# Redesigning a minibinder against a Bacillota resolvase

The starting design was a 91-residue minibinder that sat with its strands, a helix and nearby loops against a resolvase from Bacillota, possibly a single domain of that protein. All structures and binding effects described here were predicted computationally, and none was measured in a laboratory.

Target sequence: MEKDKLAELLSKDLIMGYVYGYDGGRQVYYFEKSPSNIANFIMLHKENADEMILTDTLDRLVLNTFGEFINRCPDQELMQEILKDLVPMQMGEKEPVSIPVASEEEVQSHWDEEERKEMEVELRMQ

Starting design: MELELVKGGRENRVRFKALIPREEIPEDIIEAVLKMAQKFIQVEDENVLAQILPNGKKKFKIGIIILNVEDVDEAKERAEEVLEEVVEKLR

The predicted pose of the binder on its target:
């Protein structure tokens, strides 16, 4: 992802999507919180994920899945909005679409670069 | 209908799946699944989760998750028993 688009994405209300693969691997993706993005994320990873755990950036649970099956989603209104897209996709009536995501590595590199820039400013101000 | 191991996941869980043709499911159950996107199927075992959800236009997926597993072969035997119970409830 380009630096400008990454910075714009990271300024939004974010989901941290943990995808646990069948081989025990773990991938973490950042994307903008919306019912549509959540439904597409679930469908895009359903074949590769044993479990998905979606949190906000304060590690509060938004939902978890077993494959494409939503196991727990405390916010019932959000659940209903997600289902408006998810059910038609499961039925084959709507195709999942790619969503903008940042990898854990991209996000970490972004924060490391921001920290480096802050250190340079501090040194100059001495 | 054949039970497939989806592969072991984390936390001593093992998942299995089976596909069932739409025409083998009562219409009232199809309507319930479509209304909720998915449905848990009751099984009297706290170490078992059973679920049914759409899988395209022609089939449904039965998912069986065995919890607290130490032996995958034992989990498979339990899942086969659960699948028979679930299919009987669906006819």
């Amino acid at each position: 992802m380009e630096k400008d688009k990454l910075a714009e994405l990271l300024s939004k209300d974010l989901i941290m999507g943990y995808v646990y693969g069948y081989d025990g691997g773990r991938q973490v993706y950042y994307f903008e919180k919306s019912p549509s993005n959540i439904a597409n994320f679930i469908m895009l990873h359903k074949e590769n994920a044993d479990e998905m755990i979606l949190t906000d950036t304060l590690d509060r649970l938004v939902l978890n899945t077993f494959g494409e099956f939503i196991n727990r989603c405390p916010d019932q209104e959000l659940m209903q909005e997600i289902l408006k897209d998810l059910v038609p996709m499961q039925m084959g009536e709507k195709e999942p679409v790619s969503i903008p995501v940042a990898s854990e590595e991209e996000v970490q590199s972004h924060w490391d670069e921001e920290e480096r820039k802050e250190m340079e400013v501090e040194l100059r101000m001495q | 209908m054949e039970l497939e191991l989806v592969k072991g996941g984390r936390e001593n869980r093992v998942r299995f799946k089976a596909l069932i043709p739409r025409e083998e499911i009562p219409e009232d159950i199809i309507e319930a699944v479509l209304k909720m996107a998915q449905k848990f199927i009751q099984v009297e075992d706290e170490n078992v989760l059973a679920q049914i959800l759409p899988n395209g236009k022609k089939k449904f997926k039965i998912g069986i998750i065995i919890l607290n597993v130490e032996d995958v072969d034992e989990a498979k035997e339990r899942a086969e028993e659960v699948l028979e119970e679930v299919v009987e409830k669906l006819r």

Binder R10, R13 and R15 gathered around the target's acidic D50 and E51, beside Y20 and Y22. Binder Q38, F40, Q51 and I65 covered a hydrophobic stretch formed by target F66, F69 and I70. Binder L34, A37, P54 and G56 met the helical target residues L83, Q90 and M91.

## The strand facing target D50

Trial 1 made R15V+L34E+I65M, and predicted binding was weaker. In the starting design, R15 on strand 2 hydrogen-bonded to the backbone of target D50 and F66, helix residue L34 rested on target M91, and I65 on strand 4 lay against target F66. The variant could not be placed reliably. Valine cannot make those hydrogen bonds, and glutamate suits a methionine neighbour poorly, but neither change was tested alone.

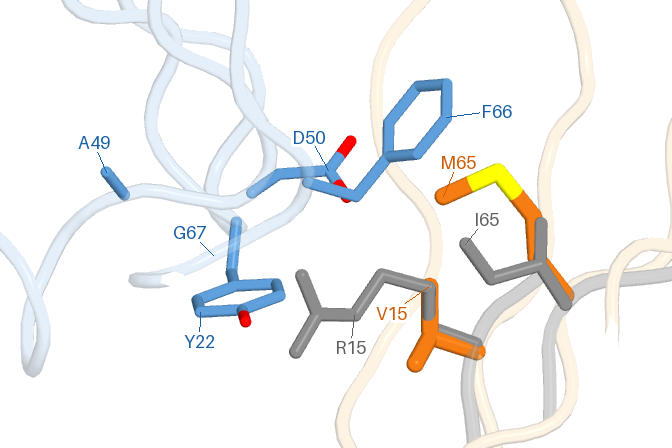
R15V and I65M near target Y22, D50 and F66, with old side chains in gray, new ones in orange and target residues in blue. In every panel, a dashed line is a polar contact in that particular model; the text follows the consensus of the predictions, so the two can differ.

In trial 2, R15H+Q42E+N55S was predicted to strengthen binding, and it became the current lead. H15 gave up arginine's contact with target F66 and settled against Y22 and D50, hydrogen-bonding to both. In the binder's loops, position 42 still had no stable partner and position 55 still only grazed target Q90. The compact, polar histidine ring was the likeliest contributor, although binder M36 also gained contact with target L83.

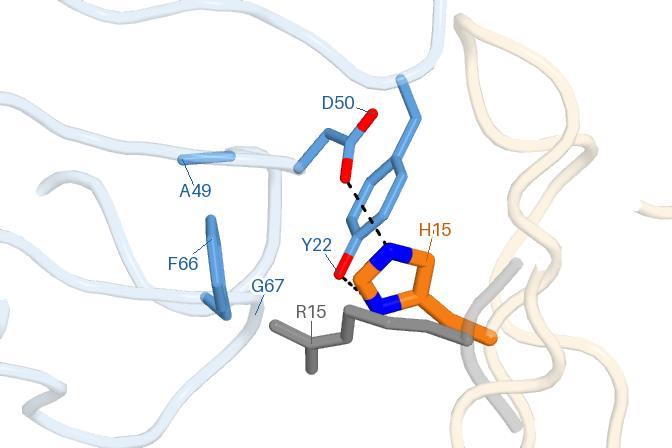
R15H among target Y22, D50, F66 and G67.

Trial 3, H15M+A37G+N47D, gave much weaker predicted binding, with no dependable placement on the target. Methionine could not reproduce histidine's hydrogen bonds to target Y22 and D50. Glycine may also have loosened the loop where A37 had skimmed the target helix, while binder loop residue N47 had no lasting contact to lose.

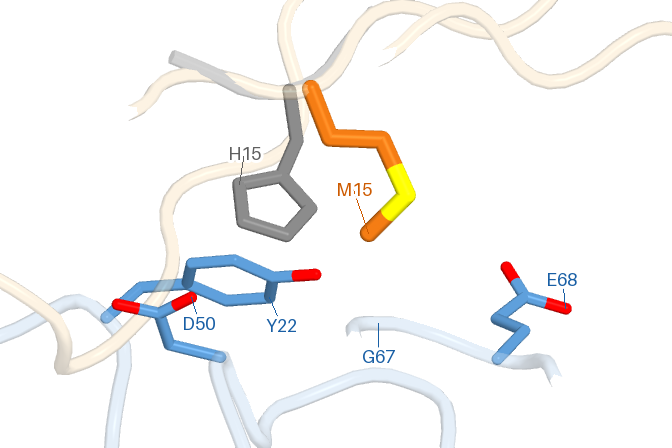
H15M laid onto the earlier design's pose, beside target Y22 and D50.

## Around target F66, F69 and I70

Predicted binding was stronger with F40Q in trial 4, and the change was carried forward. This loop position lay against target F69 both before and after. Binder L49 gained contact with target F66, while packing on target E68 and the hydrogen bond from binder H15 to target Y22 were lost. The contacts did not clearly explain the gain, though a slimmer, polar side chain may have let the surfaces settle differently.

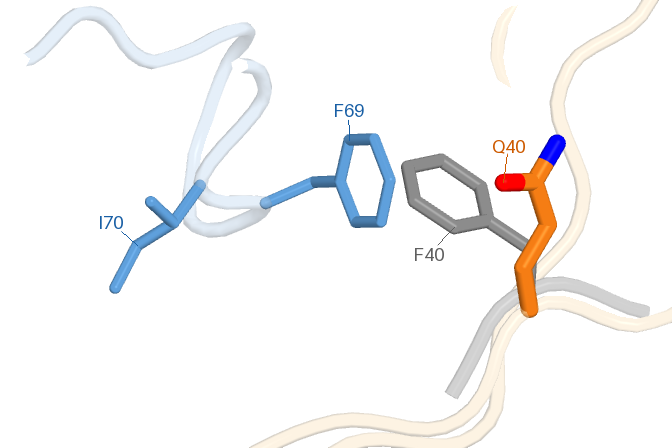
F40Q next to target F69 and I70.

Trial 5 combined R10K+Q38V+Q51R and was predicted to weaken binding greatly. Previously, R10 on strand 1 had leaned on target Y20 and D50, and Q51 on strand 3 on target F69. Loop residue Q38 had covered target F69 and I70 while hydrogen-bonding to the I70 backbone. Valine's side chain cannot supply that bond, but with the variant's position unresolved, the cause remained open.

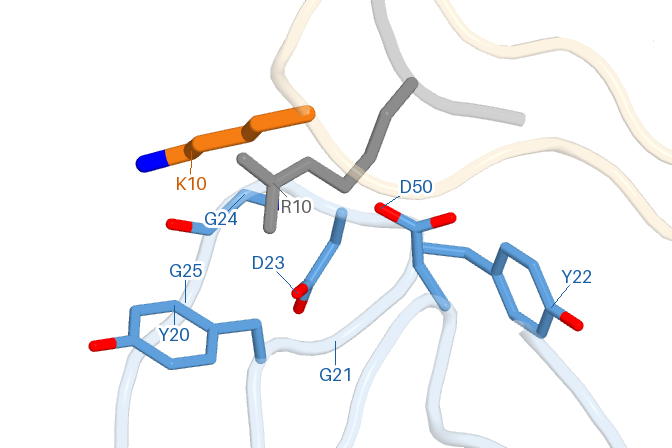
R10K superimposed on the earlier design's pose, near target Y20, Y22 and D50.

With G9N+A37G+Q38Y in trial 6, predicted binding was weaker. Y38 kept none of glutamine's steady contacts with target F69 and I70, suggesting that the bulky ring fitted poorly. N9 on strand 1 lost a glancing contact with target Y22, and G37 brushed the target helix much as alanine had.

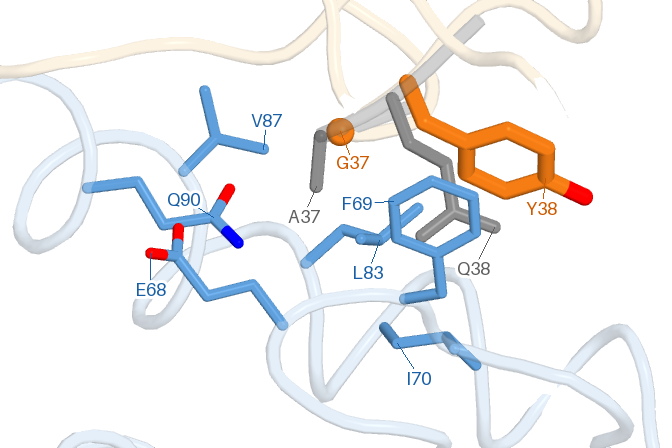
A37G and Q38Y with target F69, I70, L83, V87 and Q90.

Trial 7 tested I65V alone, which was predicted to weaken binding. Isoleucine had reached target F66, whereas valine, one carbon smaller, made no stable contact. The aromatic ring apparently needed a hydrophobic partner with enough reach.

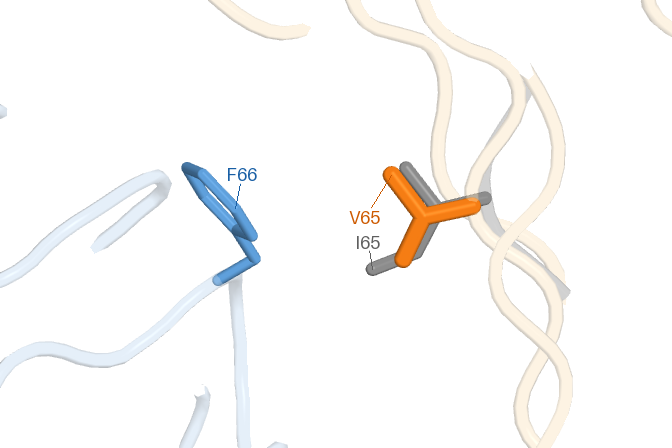
I65V opposite target F66.

Q38Y+Q40S+P54F made predicted binding much weaker in trial 8. Y38 touched target I70 without the backbone hydrogen bond, and neither it nor the short S40 held on to target F69. On strand 3, F54 kept proline's contacts with target Q90 and M91, but the nearby backbone bond between binder G56 and target Q90 disappeared. Proline's rigidity may have helped position that loop.

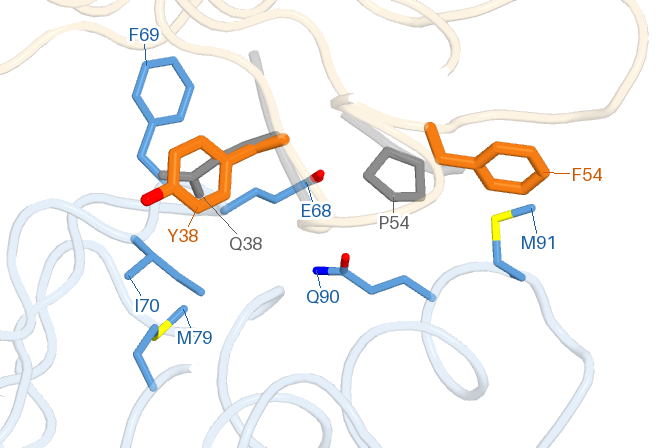
P54F and Q38Y with target F69, I70, Q90 and M91.

Trial 9 introduced Q40Y+Q51K, and predicted binding was weaker. Y40 left target F69 and only skirted I70 and N71. K51 stayed on target F69 and added a hydrogen bond to the I70 backbone, but binder Q38 lost its packing on target F69, and binder L49 left target F66. The new bond seemingly did not repay the disturbed packing.

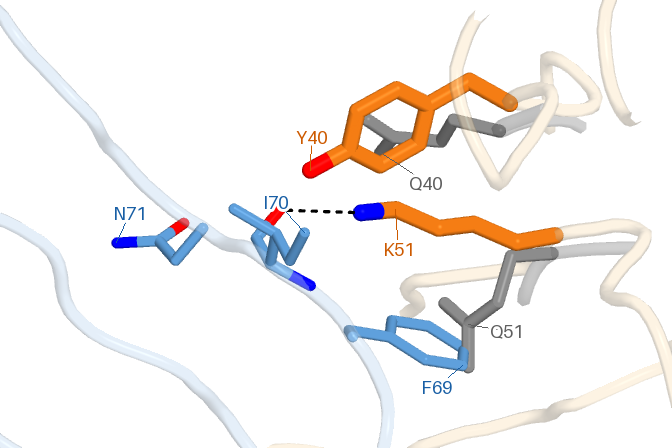
Q51K and Q40Y around target F69, I70 and N71.

## The acidic patch and its aromatic neighbours

R13D, in trial 10, was predicted to weaken binding sharply. R13 on strand 2 had formed salt bridges with target D50 and E51 and rested against F66. The variant had no trustworthy bound arrangement, consistent with a short, negative side chain turning attraction into repulsion.

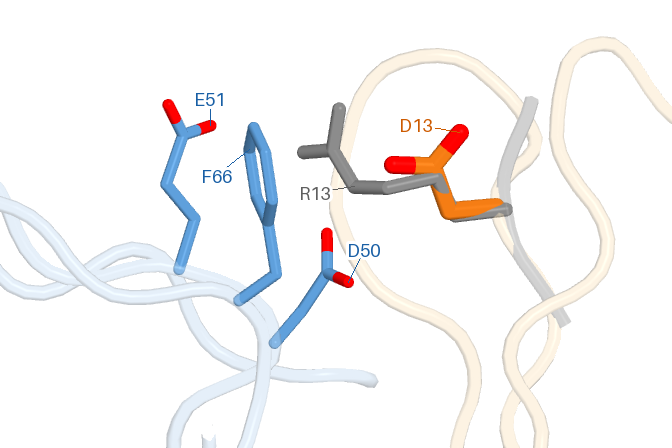
R13D laid onto the earlier design's pose, facing target D50, E51 and F66.

In trial 11, H15R+Q51R gave much weaker predicted binding. R15 formed a salt bridge with target D50 but left Y22, and binder R13 lost its own bridge to D50, as though the arginines competed. R51 hydrogen-bonded to target N71 and the I70 backbone, while binder Q38 and Q40 came off target F69. As in trial 9, new polar contacts accompanied the loss of established ones.

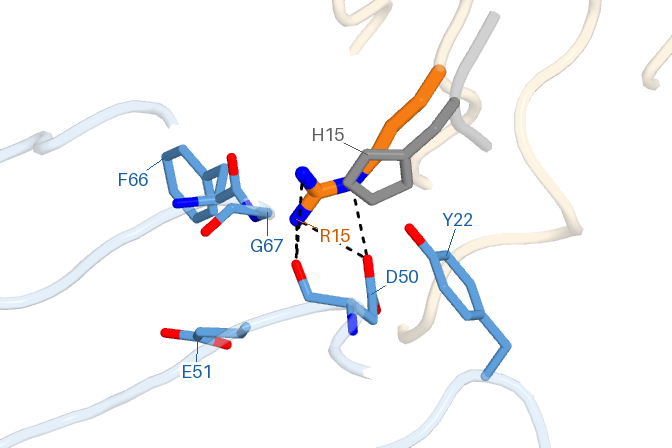
H15R beside target Y22, D50, E51 and F66.

Trial 12 paired G8V+Q51Y; predicted binding was much stronger, and this became the current lead. Y51 lay on target F69 as glutamine had, plausibly offering a broader, ring-against-ring fit. V8 on strand 1 only grazed target Y22, though valine may have steadied the strand better than glycine. Binder H15 recovered its hydrogen bond to target Y22, and binder A37 engaged target L86 and Q90, while binder R13 left target F66. Neither change could be credited alone.

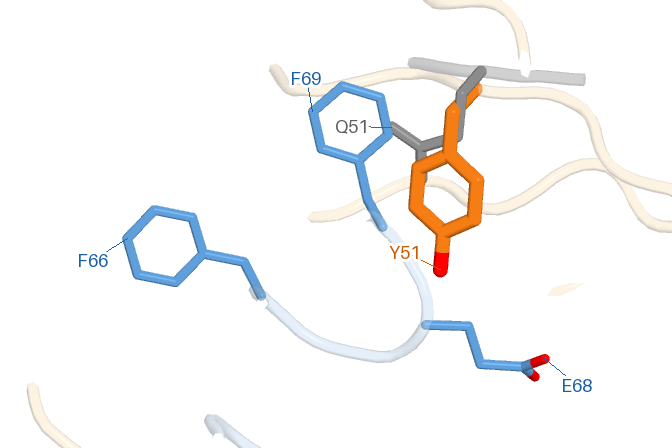
Q51Y with target F66, E68 and F69.

Predicted binding was weaker after M36N+Y51R in trial 13. On the binder helix, M36 had nestled against target L83, which the shorter, polar asparagine scarcely reached. R51 kept contact with target F69 and bonded to the I70 backbone, but lacked the aromatic ring. Binder E11 also came close to the like-charged target E51. Any of these differences could have contributed.

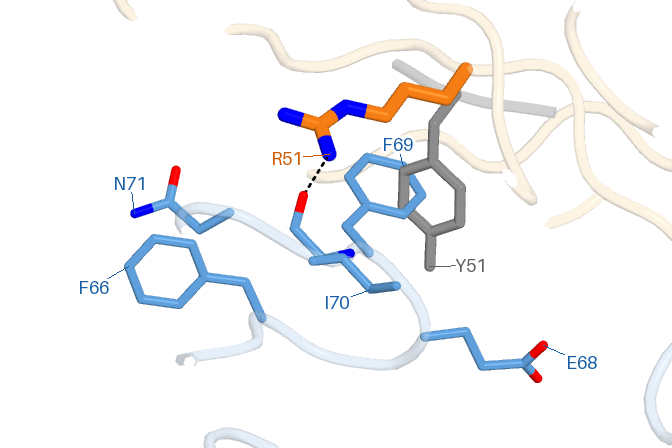
Y51R near target F66, F69, I70 and N71.

Trial 14, K7Y+H15M, was predicted to weaken binding substantially. On strand 1, Y7 rested on target Y22 as lysine had. M15 lost histidine's hydrogen bonds to target Y22 and D50 and turned toward F66 and G67. Together with trial 3, this pointed to methionine as the problem, although it was never tested alone.

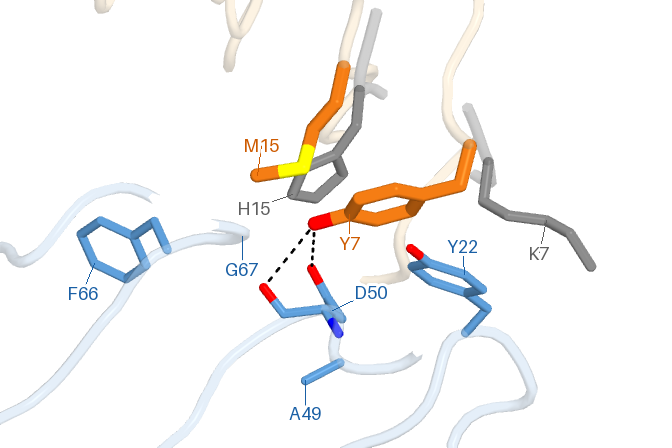
H15M and K7Y among target Y22, D50, F66 and G67.

## Charged positions near target M91 and E51

With K57E in trial 15, predicted binding was essentially unchanged, and the current lead kept its lysine. Either residue in this loop bonded to target M91 backbone to backbone, which probably explained why reversing the side chain's charge mattered little.

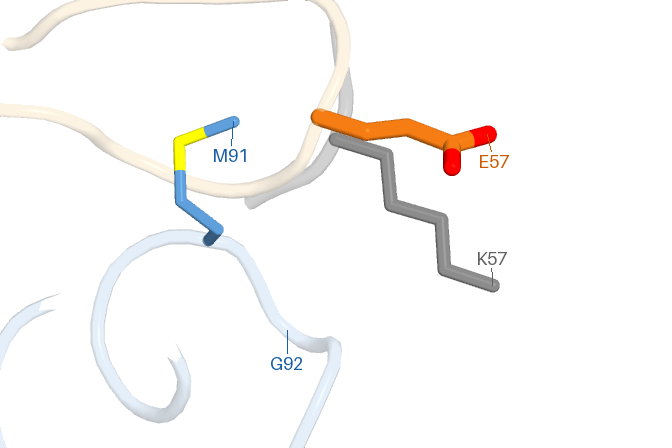
K57E alongside target M91 and G92.

Trial 16 made R13E, and predicted binding was much weaker. Arginine had bridged to target D50 and E51, and the variant could not be positioned with confidence. Since glutamate fared like the shorter aspartate, charge seemed a likelier cause than length.

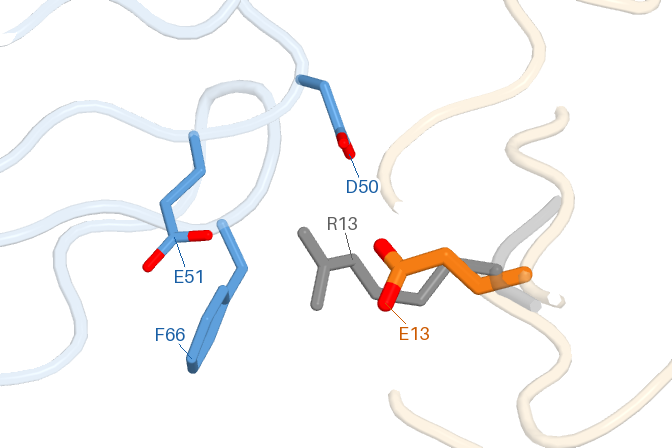
R13E superimposed on the earlier design's pose, near target D50, E51 and F66.

## The interface as a whole

The best design came from trial 12 and carried G8V+R15H+F40Q+Q42E+Q51Y+N55S. Its predicted binding was much stronger than the starting design's, and its interface was modelled with confidence.

Final design: MELELVKVGRENRVHFKALIPREEIPEDIIEAVLKMAQKQIEVEDENVLAYILPSGKKKFKIGIIILNVEDVDEAKERAEEVLEEVVEKLR

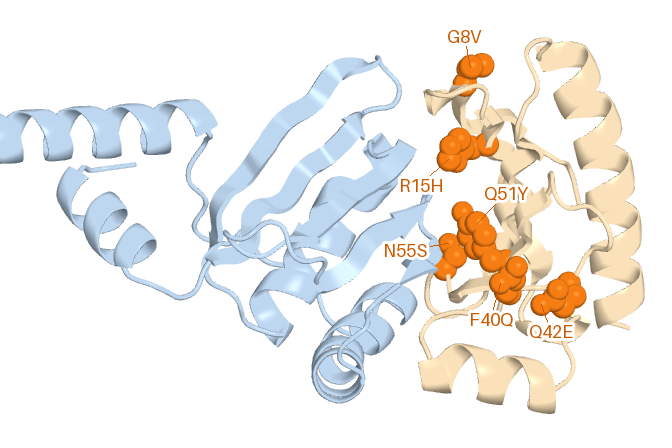
The final complex, with the target in pale blue, the binder in pale orange and side chains that differ from the start as orange spheres.

At the target's acidic patch, the predictions favored arginine at binder position 13, supported by R10, and a hydrogen-bonding histidine at 15 against target Y22 and D50. Over target F66, F69 and I70, they favored glutamines at binder positions 38 and 40, tyrosine at 51 and isoleucine at 65. Along the target helix, the best design kept nonpolar L34, M36, A37 and P54, with backbone bonds from G56 and K57. The preferences at 13, 40 and 65 rested on single changes; the others were inferred from combinations and contacts.

The predictions argued against acids at binder position 13 and a shorter side chain at 65. Less directly, they disfavored valine, methionine or arginine at 15, valine or tyrosine at 38, and positive charge at 51, even where it added hydrogen bonds.